# Supplementary Note: Sequence Changes in a Minibinder Against an NmrA Family Protein

The most distinctive feature of this site on the target, a bacterial NmrA family protein, is a helical phenylalanine that four side chains of the starting binder packed against. Around it lay small and greasy helix residues, an arginine and a tyrosine at one end, and glycine-rich loops at the other. The binder was a 71-residue minibinder with two helices and a C-terminal loop. Structures and outcomes alike were computed from modelled interfaces; nothing here was measured at the bench.

Target sequence: MKIAVFGGTGSTGLRLIDKLLGRGHEVYAYARSPEKLYPMEHDRLAIVEGTLDEREKIKETVDGMDAVISLLGPSGRVKRQRLSEGVINIVETMGETGTKRFVGITTGIVKDPNDEKDYRRNAIASALRLGFANNQREIERMATAIRSTDLDWTLVRAGILTDKAEKPLKIGYLGKHEVGMSVSRASVAQFLADLAETNDYVRESPVVSN

Starting design: MTEEERKKREEMRKEMREILKKVVPFIERLLREELEKPGGYTEEKIKKIKGYIEAKEVVKYILENQHDFSL

Predicted starting complex, target first:
Amino acid sequence: MKIAVFGGTGSTGLRLIDKLLGRGHEVYAYARSPEKLYPMEHDRLAIVEGTLDEREKIKETVDGMDAVISLLGPSGRVKRQRLSEGVINIVETMGETGTKRFVGITTGIVKDPNDEKDYRRNAIASALRLGFANNQREIERMATAIRSTDLDWTLVRAGILTDKAEKPLKIGYLGKHEVGMSVSRASVAQFLADLAETNDYVRESPVVSN
Amino acid sequence: MTEEERKKREEMRKEMREILKKVVPFIERLLREELEKPGGYTEEKIKKIKGYIEAKEVVKYILENQHDFSL
């Protein structure tokens, strides 16, 4: 498959790219600062250096892809909404080019209509608004932008990311299924790779944990 | 790590400490209010208490160790 990856220079992203290459996929990694990708040199890895506001370069990157995976998320306290604008550029240009499969990741505090009451989520979300209101707004805008499209999107929700080994996932919805508040980066990378290869969880936002 | 990067991390750590002064007492108040309610330890009350304890630990971990929501 031809797979575009955004946000691939982070710890989870490097694991994901390694898995996709190991599975025989052609990987197009879009990054502002691609230095961490250079050691991964591979005949099937193409590095596209660009920023999230370069809409035409994003369009050229997503055009002709079988799937797009986004690991984009805020870094630190959000002061500008650059990431939500970047995700909008990605999903809009996917619509223009006919690339349908989008796999993204966000936090477990983003609501989903399939969730039931969860005291953990509600307390965390309330508490974080006291210092991370802009971060919350940014994540909600990203989720809304994805969910409002006609794409075959999946939006994985994760809590605390750990560097523990890959383990079987618990997958489900808050208050409805047994899901925890942490997950290993290796397990997330595997799940994102699997989702790109299938139409599993299309137009859903499952929580993952282990 | 450059001197500029080290200064940025220290500034971020100071910001997180100020946020913790607001956020952790908020969750601790939710927990205290639930513990002080009459009526014994029903299954629902136990779920709330466990949920609030876990929420406090998650928030503390994020603010003390990650400094962001990045992947």
């Amino acid at each position: 498959m031809k797979i575009a990856v955004f946000g691939g220079t982070g710890s989870t992203g490097l694991r994901l790219i390694d898995k996709l290459l190991g599975r025989g996929h052609e990987v197009y990694a879009y990054a502002r600062s691609p230095e961490k990708l250079y050691p991964m040199e591979h005949d099937r890895l193409a590095i596209v250096e660009g920023t999230l506001d370069e809409r035409e370069k994003i369009k050229e990157t997503v055009d002709g892809m079988d799937a797009v995976i986004s690991l984009l998320g805020p870094s630190g306290r959000v002061k500008r909404q650059r990431l939500s604008e970047g995700v909008i550029n990605i999903v809009e240009t996917m619509g223009e080019t006919g690339t349908k499969r989008f796999v993204g990741i966000t936090t477990g505090i983003v609501k989903d209509p399939n969730d039931e009451k969860d005291y953990r989520r509600n307390a965390i979300a309330s508490a974080l608004r006291l210092g991370f209101a802009n971060n919350q707004r940014e994540i909600e805008r990203m989720a809304t932008a994805i969910r409002s499209t006609d794409l075959d999107w999946t939006l994985v929700r994760a809590g605390i990311l750990t560097d523990k080994a890959e383990k079987p996932l618990k997958i489900g919805y808050l208050g409805k299924h047994e899901v925890g508040m942490s997950v290993s980066r290796a397990s997330v990378a595997q799940f994102l790779a699997d989702l790109a290869e299938t139409n599993d969880y299309v137009r859903e936002s499952p929580v993952v944990s282990n | 790590m450059t001197e500029e990067e080290r200064k940025k991390r220290e500034e971020m750590r100071k910001e997180m400490r100020e946020i913790l002064k607001k956020v952790v007492p908020f969750i601790e108040r939710l927990l205290r209010e639930e513990l002080e309610k009459p009526g014994g330890y029903t299954e629902e009350k136990i779920k709330k208490i466990k949920g609030y304890i876990e929420a406090k630990e998650v928030v503390k971990y994020i603010l003390e160790n990650q400094h962001d929501f990045s992947l």

The phenylalanine is the target's F132, met by the binder's M16, I19, L63 and F69. Helix 1 of the binder also covered the target's A127 and L130, while helix 2 ran past Y119, R120 and I124. The starting design served as the first current lead.

## 1. K45->Q and H67->F

K45 sat in helix 2 of the binder and H67 in its C-terminal loop. Changing both was predicted to be strongly harmful, and the current lead stayed as it was. Neither original side chain had a steady contact with the target, and the mutant could not be placed against it with any confidence. The contacts therefore do not explain the loss, nor show which change caused it.

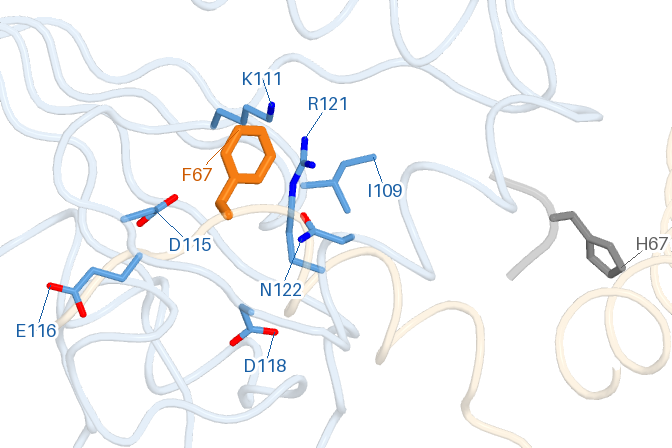
Close-up of H67->F, with the old side chain in gray, the new one in orange and target residues I109, K111, D115, E116, D118, R121 and N122 in blue; the mutant is laid onto the earlier pose. Only one of the repeated predictions is pictured each time, with dashes for its possible hydrogen bonds; a bond that most other predictions lack is treated as absent in the text.

## 2. G51->Y and Q66->N

The next mutant changed G51, in the middle of helix 2, and Q66, in the loop. It ranked far worse than the current lead, which was kept. G51 had only grazed the target's Y119 and R120, and Q66 had touched nothing steadily. With the changes, the model gave no trustworthy placement. The large tyrosine may have been too bulky for a spot where glycine had lain close to the target, though N66 was not tested apart from it.

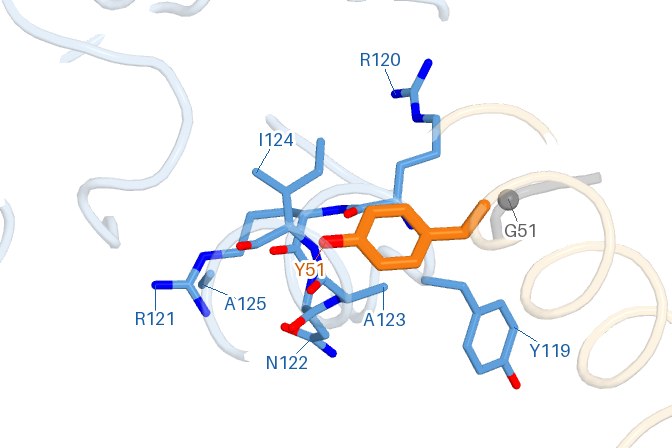
Close-up of G51->Y, laid onto the earlier pose, with target residues Y119, R120, R121, N122, A123, I124 and A125.

## 3. E54->F and V58->A

These two changes fell one turn apart on helix 2. Together they were predicted to be damaging, and the current lead did not change. E54 had formed a salt bridge with the target's R120 and packed on R120 and M181. F54 still packed on both, and on G180, but could not pair with the arginine's charge. V58 had covered I124, I160 and M181; the smaller A58 kept only M181. Lost charge pairing and lost greasy surface both probably contributed, in proportions this mutant cannot separate.

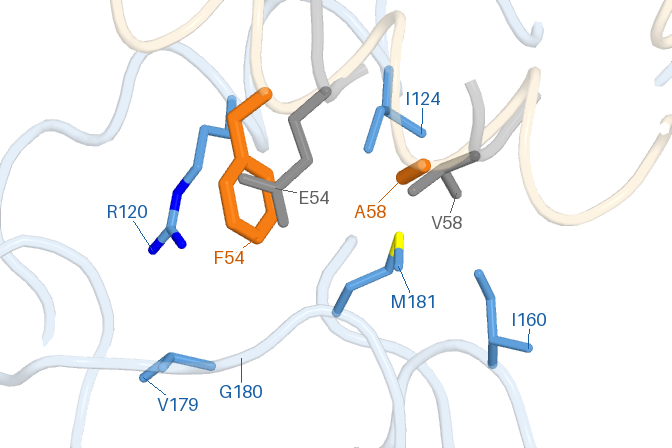
Close-up of E54->F and V58->A, with target residues R120, I124, I160, V179, G180 and M181.

## 4. Y61->M and L71->I

Y61 lay near the end of helix 2, and L71 was the last residue of the binder. Changing both was predicted to be harmless: the mutant ranked about level with the current lead and did not replace it. M61 packed on the target's I160 just as Y61 had. I71 kept its packing on L71, I105 and L161 of the target and its backbone hydrogen bonds with T12, but lost the one to R185. Swapping one greasy side chain for another of similar size probably preserved most of what mattered.

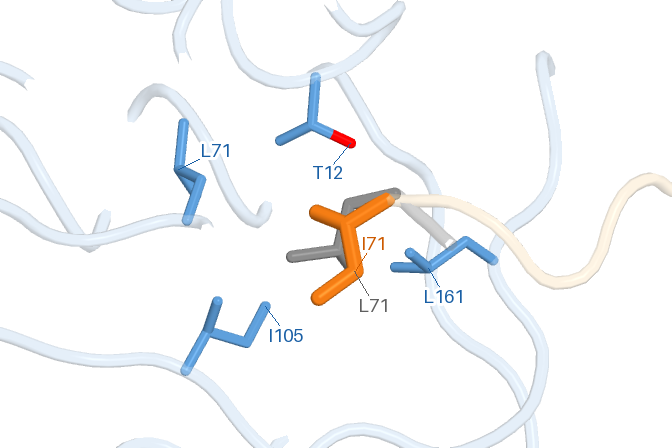
Close-up of L71->I, with target residues T12, L71, I105 and L161.

## 5. V23->L and Q66->W

V23 was on the target-facing side of helix 1, and Q66 was in the loop. The mutant with both changes ranked worse, so the current lead was retained. L23 still packed on the target's A127 and L130, and W66 found no steady partner. The binder shifted as a whole, however: V59 lost I124, L63 lost F132 and the binder's L71 lost the target's L71, while M16 gained G76 and L20 gained F132. The added bulk may have disturbed the fit, but which change moved the binder is unknown.

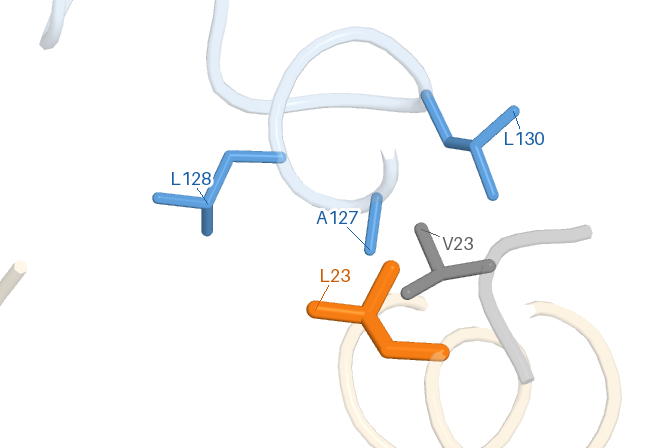
Close-up of V23->L, with target residues A127, L128 and L130.

## 6. G51->A and F69->R

Here helix 2 received an alanine at G51 and the loop an arginine at F69. The mutant came out ahead in the prediction and became the current lead, carrying both changes forward. A51 packed on the target's Y119 and R120, which G51 had only grazed. F69 had packed on L128, F132 and N135; R69 gave that up for a slight contact with R185, a residue of like charge. The small methyl group of A51 plausibly helped, but the contacts do not show why losing F69 was affordable.

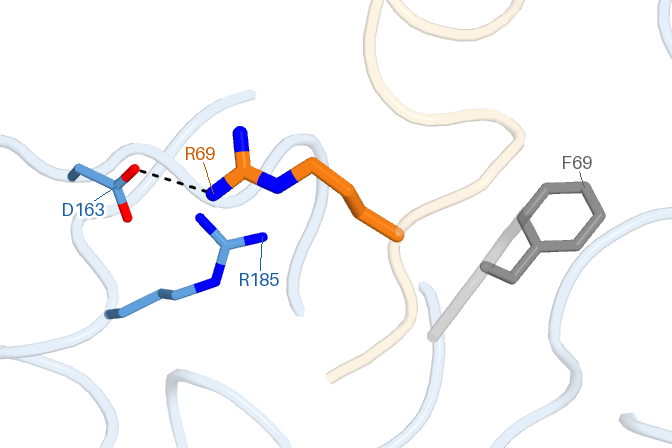
Close-up of F69->R, with the old binder laid onto the new pose and target residues D163 and R185.

## 7. I19->W and E54->M

I19 faced the target from helix 1, and E54 from helix 2. Changing both was predicted to be severely damaging, and the current lead stood. I19 had packed on the target's R77, G131 and F132, and E54 had held its salt bridge with R120. No reliable placement remained for the mutant. Uncharged M54 could not have kept that salt bridge, and W19 was far larger than the isoleucine it replaced; either might have been responsible.

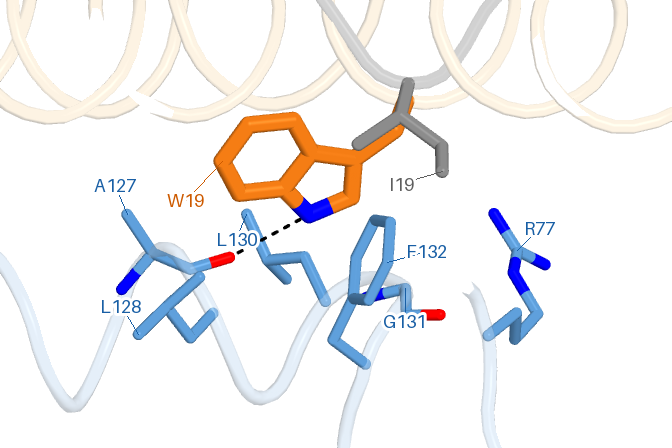
Close-up of I19->W, with target residues R77, A127, L128, L130, G131 and F132.

## 8. K48->R and A51->R

Both changes were on helix 2, at the end near the target's Y119. Predicted binding was far weaker, and the current lead was kept. K48 had packed on Y119, and A51 on Y119 and R120. K48->R preserved the positive charge, whereas A51->R put a long side chain where a small one had fitted. Its bulk is the likelier problem, as it may have been for Y51, although the mutant had no confident placement from which to check.

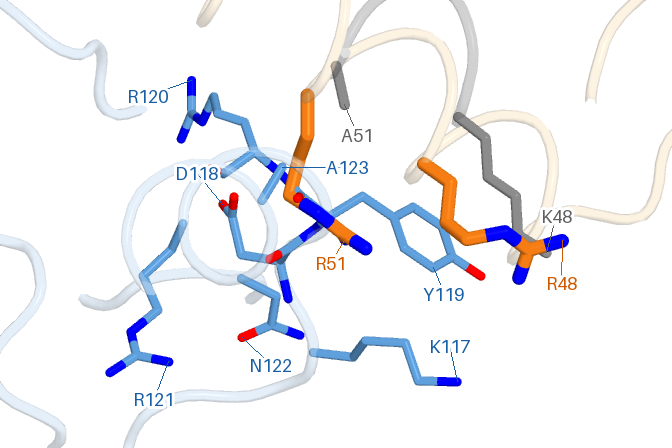
Close-up of A51->R and K48->R, laid onto the earlier pose, with target residues K117, D118, Y119, R120, R121, N122 and A123.

## 9. Y52->H and A55->V

Y52 and A55 were neighbors on the face of helix 2 turned toward the target's helix. The mutant fell far behind in the prediction, leaving the current lead in place. Y52 had packed on A123, which H52 only brushed. V55 touched more than A55 had, adding R120 and M181 to I124. Elsewhere, V58 and V59 both lost I124, and M12 lost G76. The extra bulk of V55 may have pushed neighboring side chains away, but the two changes were not separated.

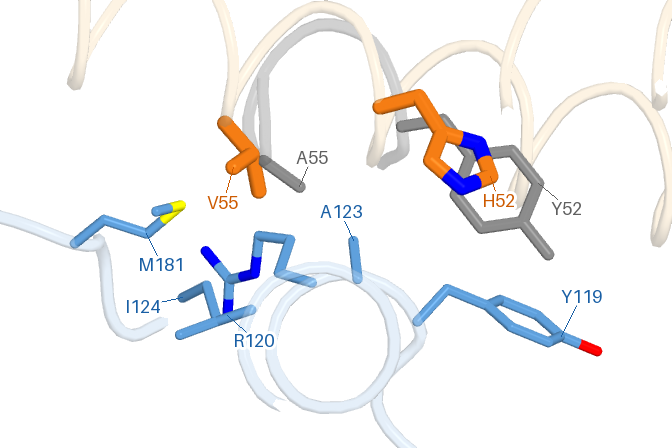
Close-up of A55->V and Y52->H, with target residues Y119, R120, A123, I124 and M181.

## 10. A51->E and E54->H

This mutant placed a glutamate at A51 and removed the one at E54, three residues along helix 2. It ranked far worse, and the current lead remained. A51 had packed on the target's Y119 and R120, and E54 had paired with R120. Moving the negative charge did not preserve a confident placement, even though E51 would have been near the same arginine. Position 51 may simply have had little room for a longer side chain, but losing E54 could equally have mattered.

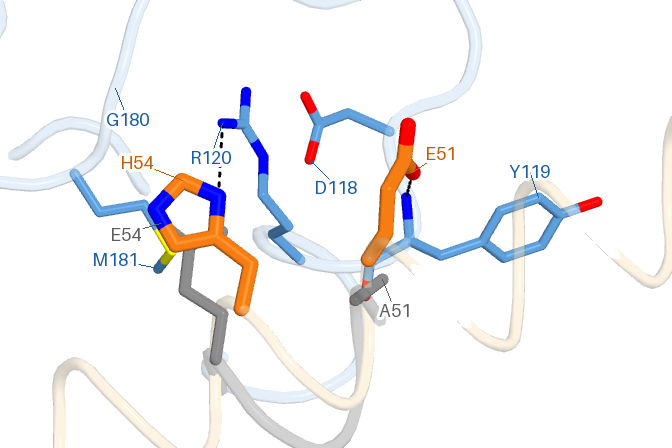
Close-up of A51->E and E54->H, with target residues D118, Y119, R120, G180 and M181.

## 11. S70->N and L71->V

The last two residues of the binder were changed together. The pair was predicted to be tolerated, ranking about equal to the current lead, which was not replaced. S70 had only skimmed G73, P74, S75 and R185 of the target, and N70 made no steady contact. V71 kept its packing on L71 and I105 but lost L161 and the backbone hydrogen bonds with T12. Its remaining greasy contact was probably enough to offset much of that loss.

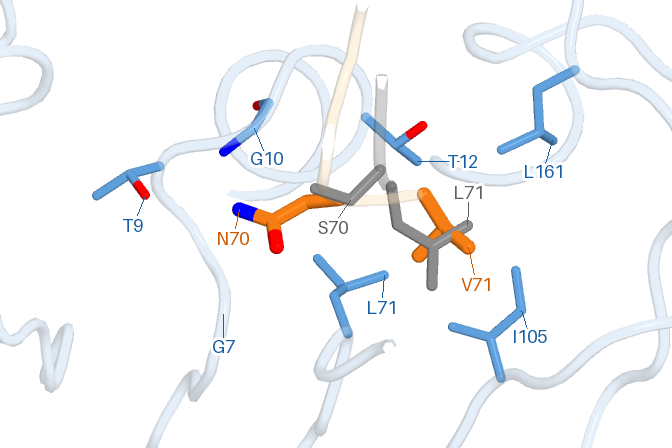
Close-up of L71->V and S70->N, with target residues G7, T9, G10, T12, L71, I105 and L161.

## 12. F26->M and E44->D

F26 was in helix 1, and E44 near the start of helix 2. Changing both was predicted to be very harmful, and the current lead held. F26 had packed on the target's S126, A127 and L130; M26 lost L130. D44, though shorter, kept both the hydrogen bond to Y119 and the packing on it. Losing the aromatic ring at position 26 is thus the more visible cost, but the contacts alone do not account for so large a drop.

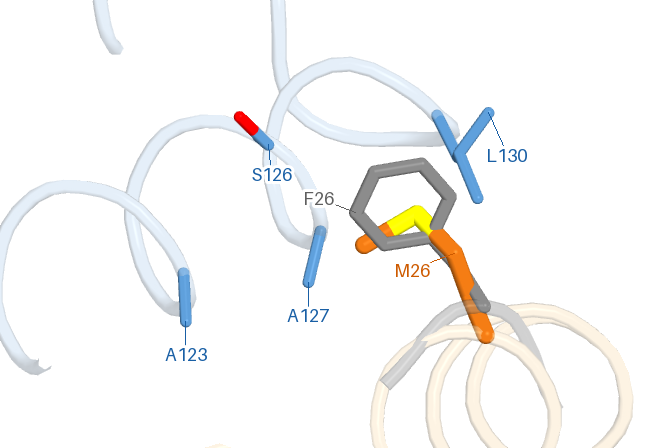
Close-up of F26->M, with target residues A123, S126, A127 and L130.

## 13. L30->R and Q66->L

L30 lay toward the end of helix 1, and Q66 in the loop. The mutant came out behind, and the current lead was unchanged. L30 had packed on the target's A123, while R30 found no steady contact. L66, by contrast, gained packing on F132 where Q66 had none. A charged arginine was probably a poor substitute for leucine beside an alanine, and the new contact at 66 did not make up the difference.

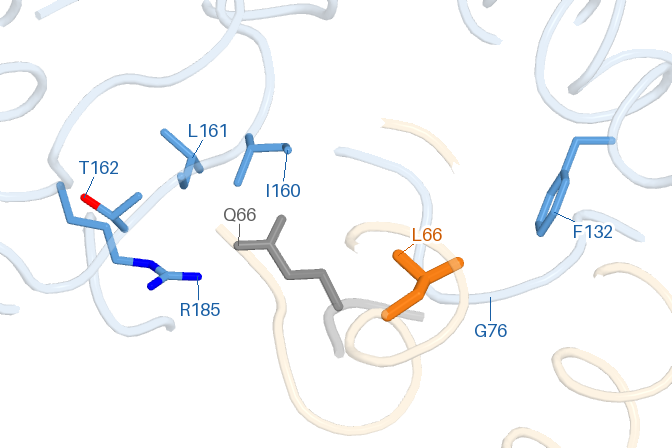
Close-up of Q66->L, with target residues G76, F132, I160, L161, T162 and R185.

## 14. I27->F and H67->F

I27 faced the target from the middle of helix 1, and H67 sat in the loop. Changing both was predicted to be advantageous; the mutant became the current lead and kept both changes. I27 had packed on A127 alone, while F27 reached A123 as well. F67 gained a backbone hydrogen bond with G76, a bond that does not involve its aromatic ring. The larger greasy surface of F27 probably helped, but H67->F was never tested alone, and it had also been present in the first, failed mutant.

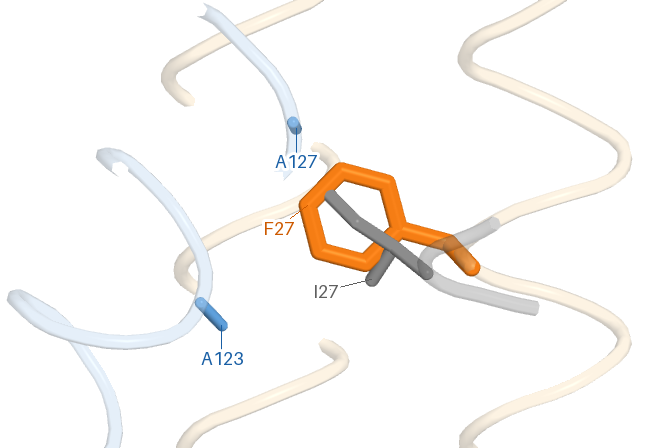
Close-up of I27->F, with target residues A123 and A127.

## 15. E54->F and V58->F

Two phenylalanines were placed one turn apart on helix 2. Predicted binding was much weaker, and the current lead was not replaced. F54 packed on the target's R120 and M181 but lost E54's salt bridge with R120. F58 touched the same I124, I160 and M181 that V58 had. Elsewhere, E15 lost its salt bridge with K79, and Q66 its hydrogen bond to the backbone of L161. Loss of charge pairing is a likely part of the cost, while the share due to F58 is unclear.

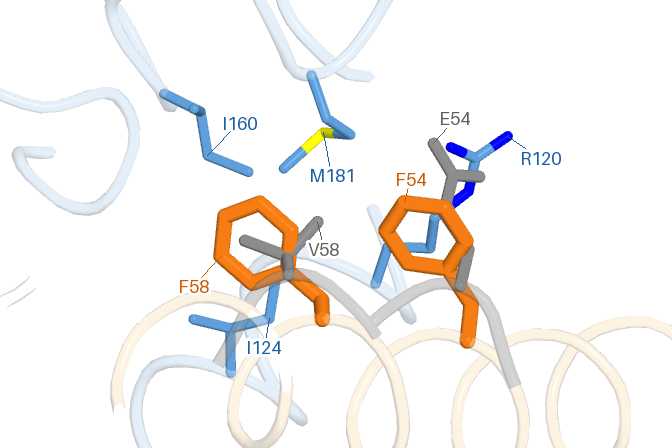
Close-up of V58->F and E54->F, with target residues R120, I124, I160 and M181.

## The overall best design

The best design was the mutant carrying I27->F, G51->A, H67->F and F69->R, and it ranked far better than the starting design.

Final design: MTEEERKKREEMRKEMREILKKVVPFFERLLREELEKPGGYTEEKIKKIKAYIEAKEVVKYILENQFDRSL

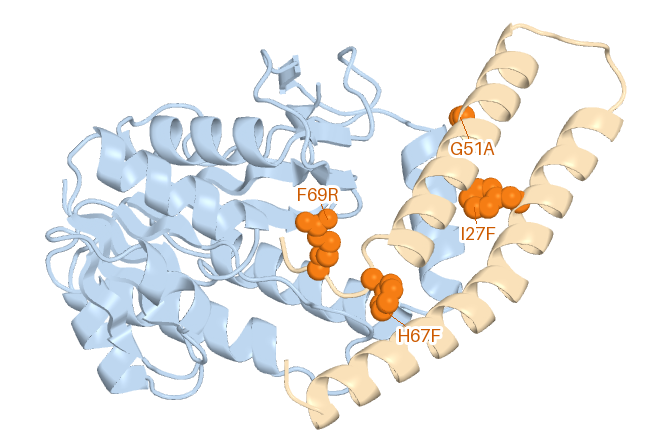
The whole final complex, with the target in pale blue, the binder in pale orange and the side chains that differ from the start as orange spheres.

In its modelled interface, R69 formed a salt bridge with the target's D163, despite the like charge of R185 nearby.

## What this target wanted from a binder

The predictions favored a greasy helix 1 against the target's helix. F26 and F27 covered A123, S126, A127 and L130, while M16 and I19 met F132. Aromatic bulk appeared useful at 27, but W19 belonged to a mutant that failed badly, so size was not welcome everywhere.

On helix 2, the predictions favored a negative charge at 54 to pair with R120: every mutant that replaced E54, whether with phenylalanine, methionine or histidine, ranked worse, though always alongside another change. Position 51 appeared to need a small side chain. Alanine was part of an improvement, while tyrosine, arginine and glutamate all appeared in mutants that ranked far worse. V58 was best left as a mid-sized greasy residue, since neither alanine nor phenylalanine did well there, both tested beside F54. Y52 and A55 were also best kept, though only their joint change was tried.

The loop was more mixed. Position 71 accepted leucine, isoleucine or valine, which suggests a need for a greasy side chain more than an exact shape. Arginine at 69 suited the neighborhood of D163, and Q66 was best kept, as asparagine, tryptophan and leucine all came in losing pairs. The main things to avoid were bulk at 51, loss of the charge at 54 and, more tentatively, a charged side chain at 30.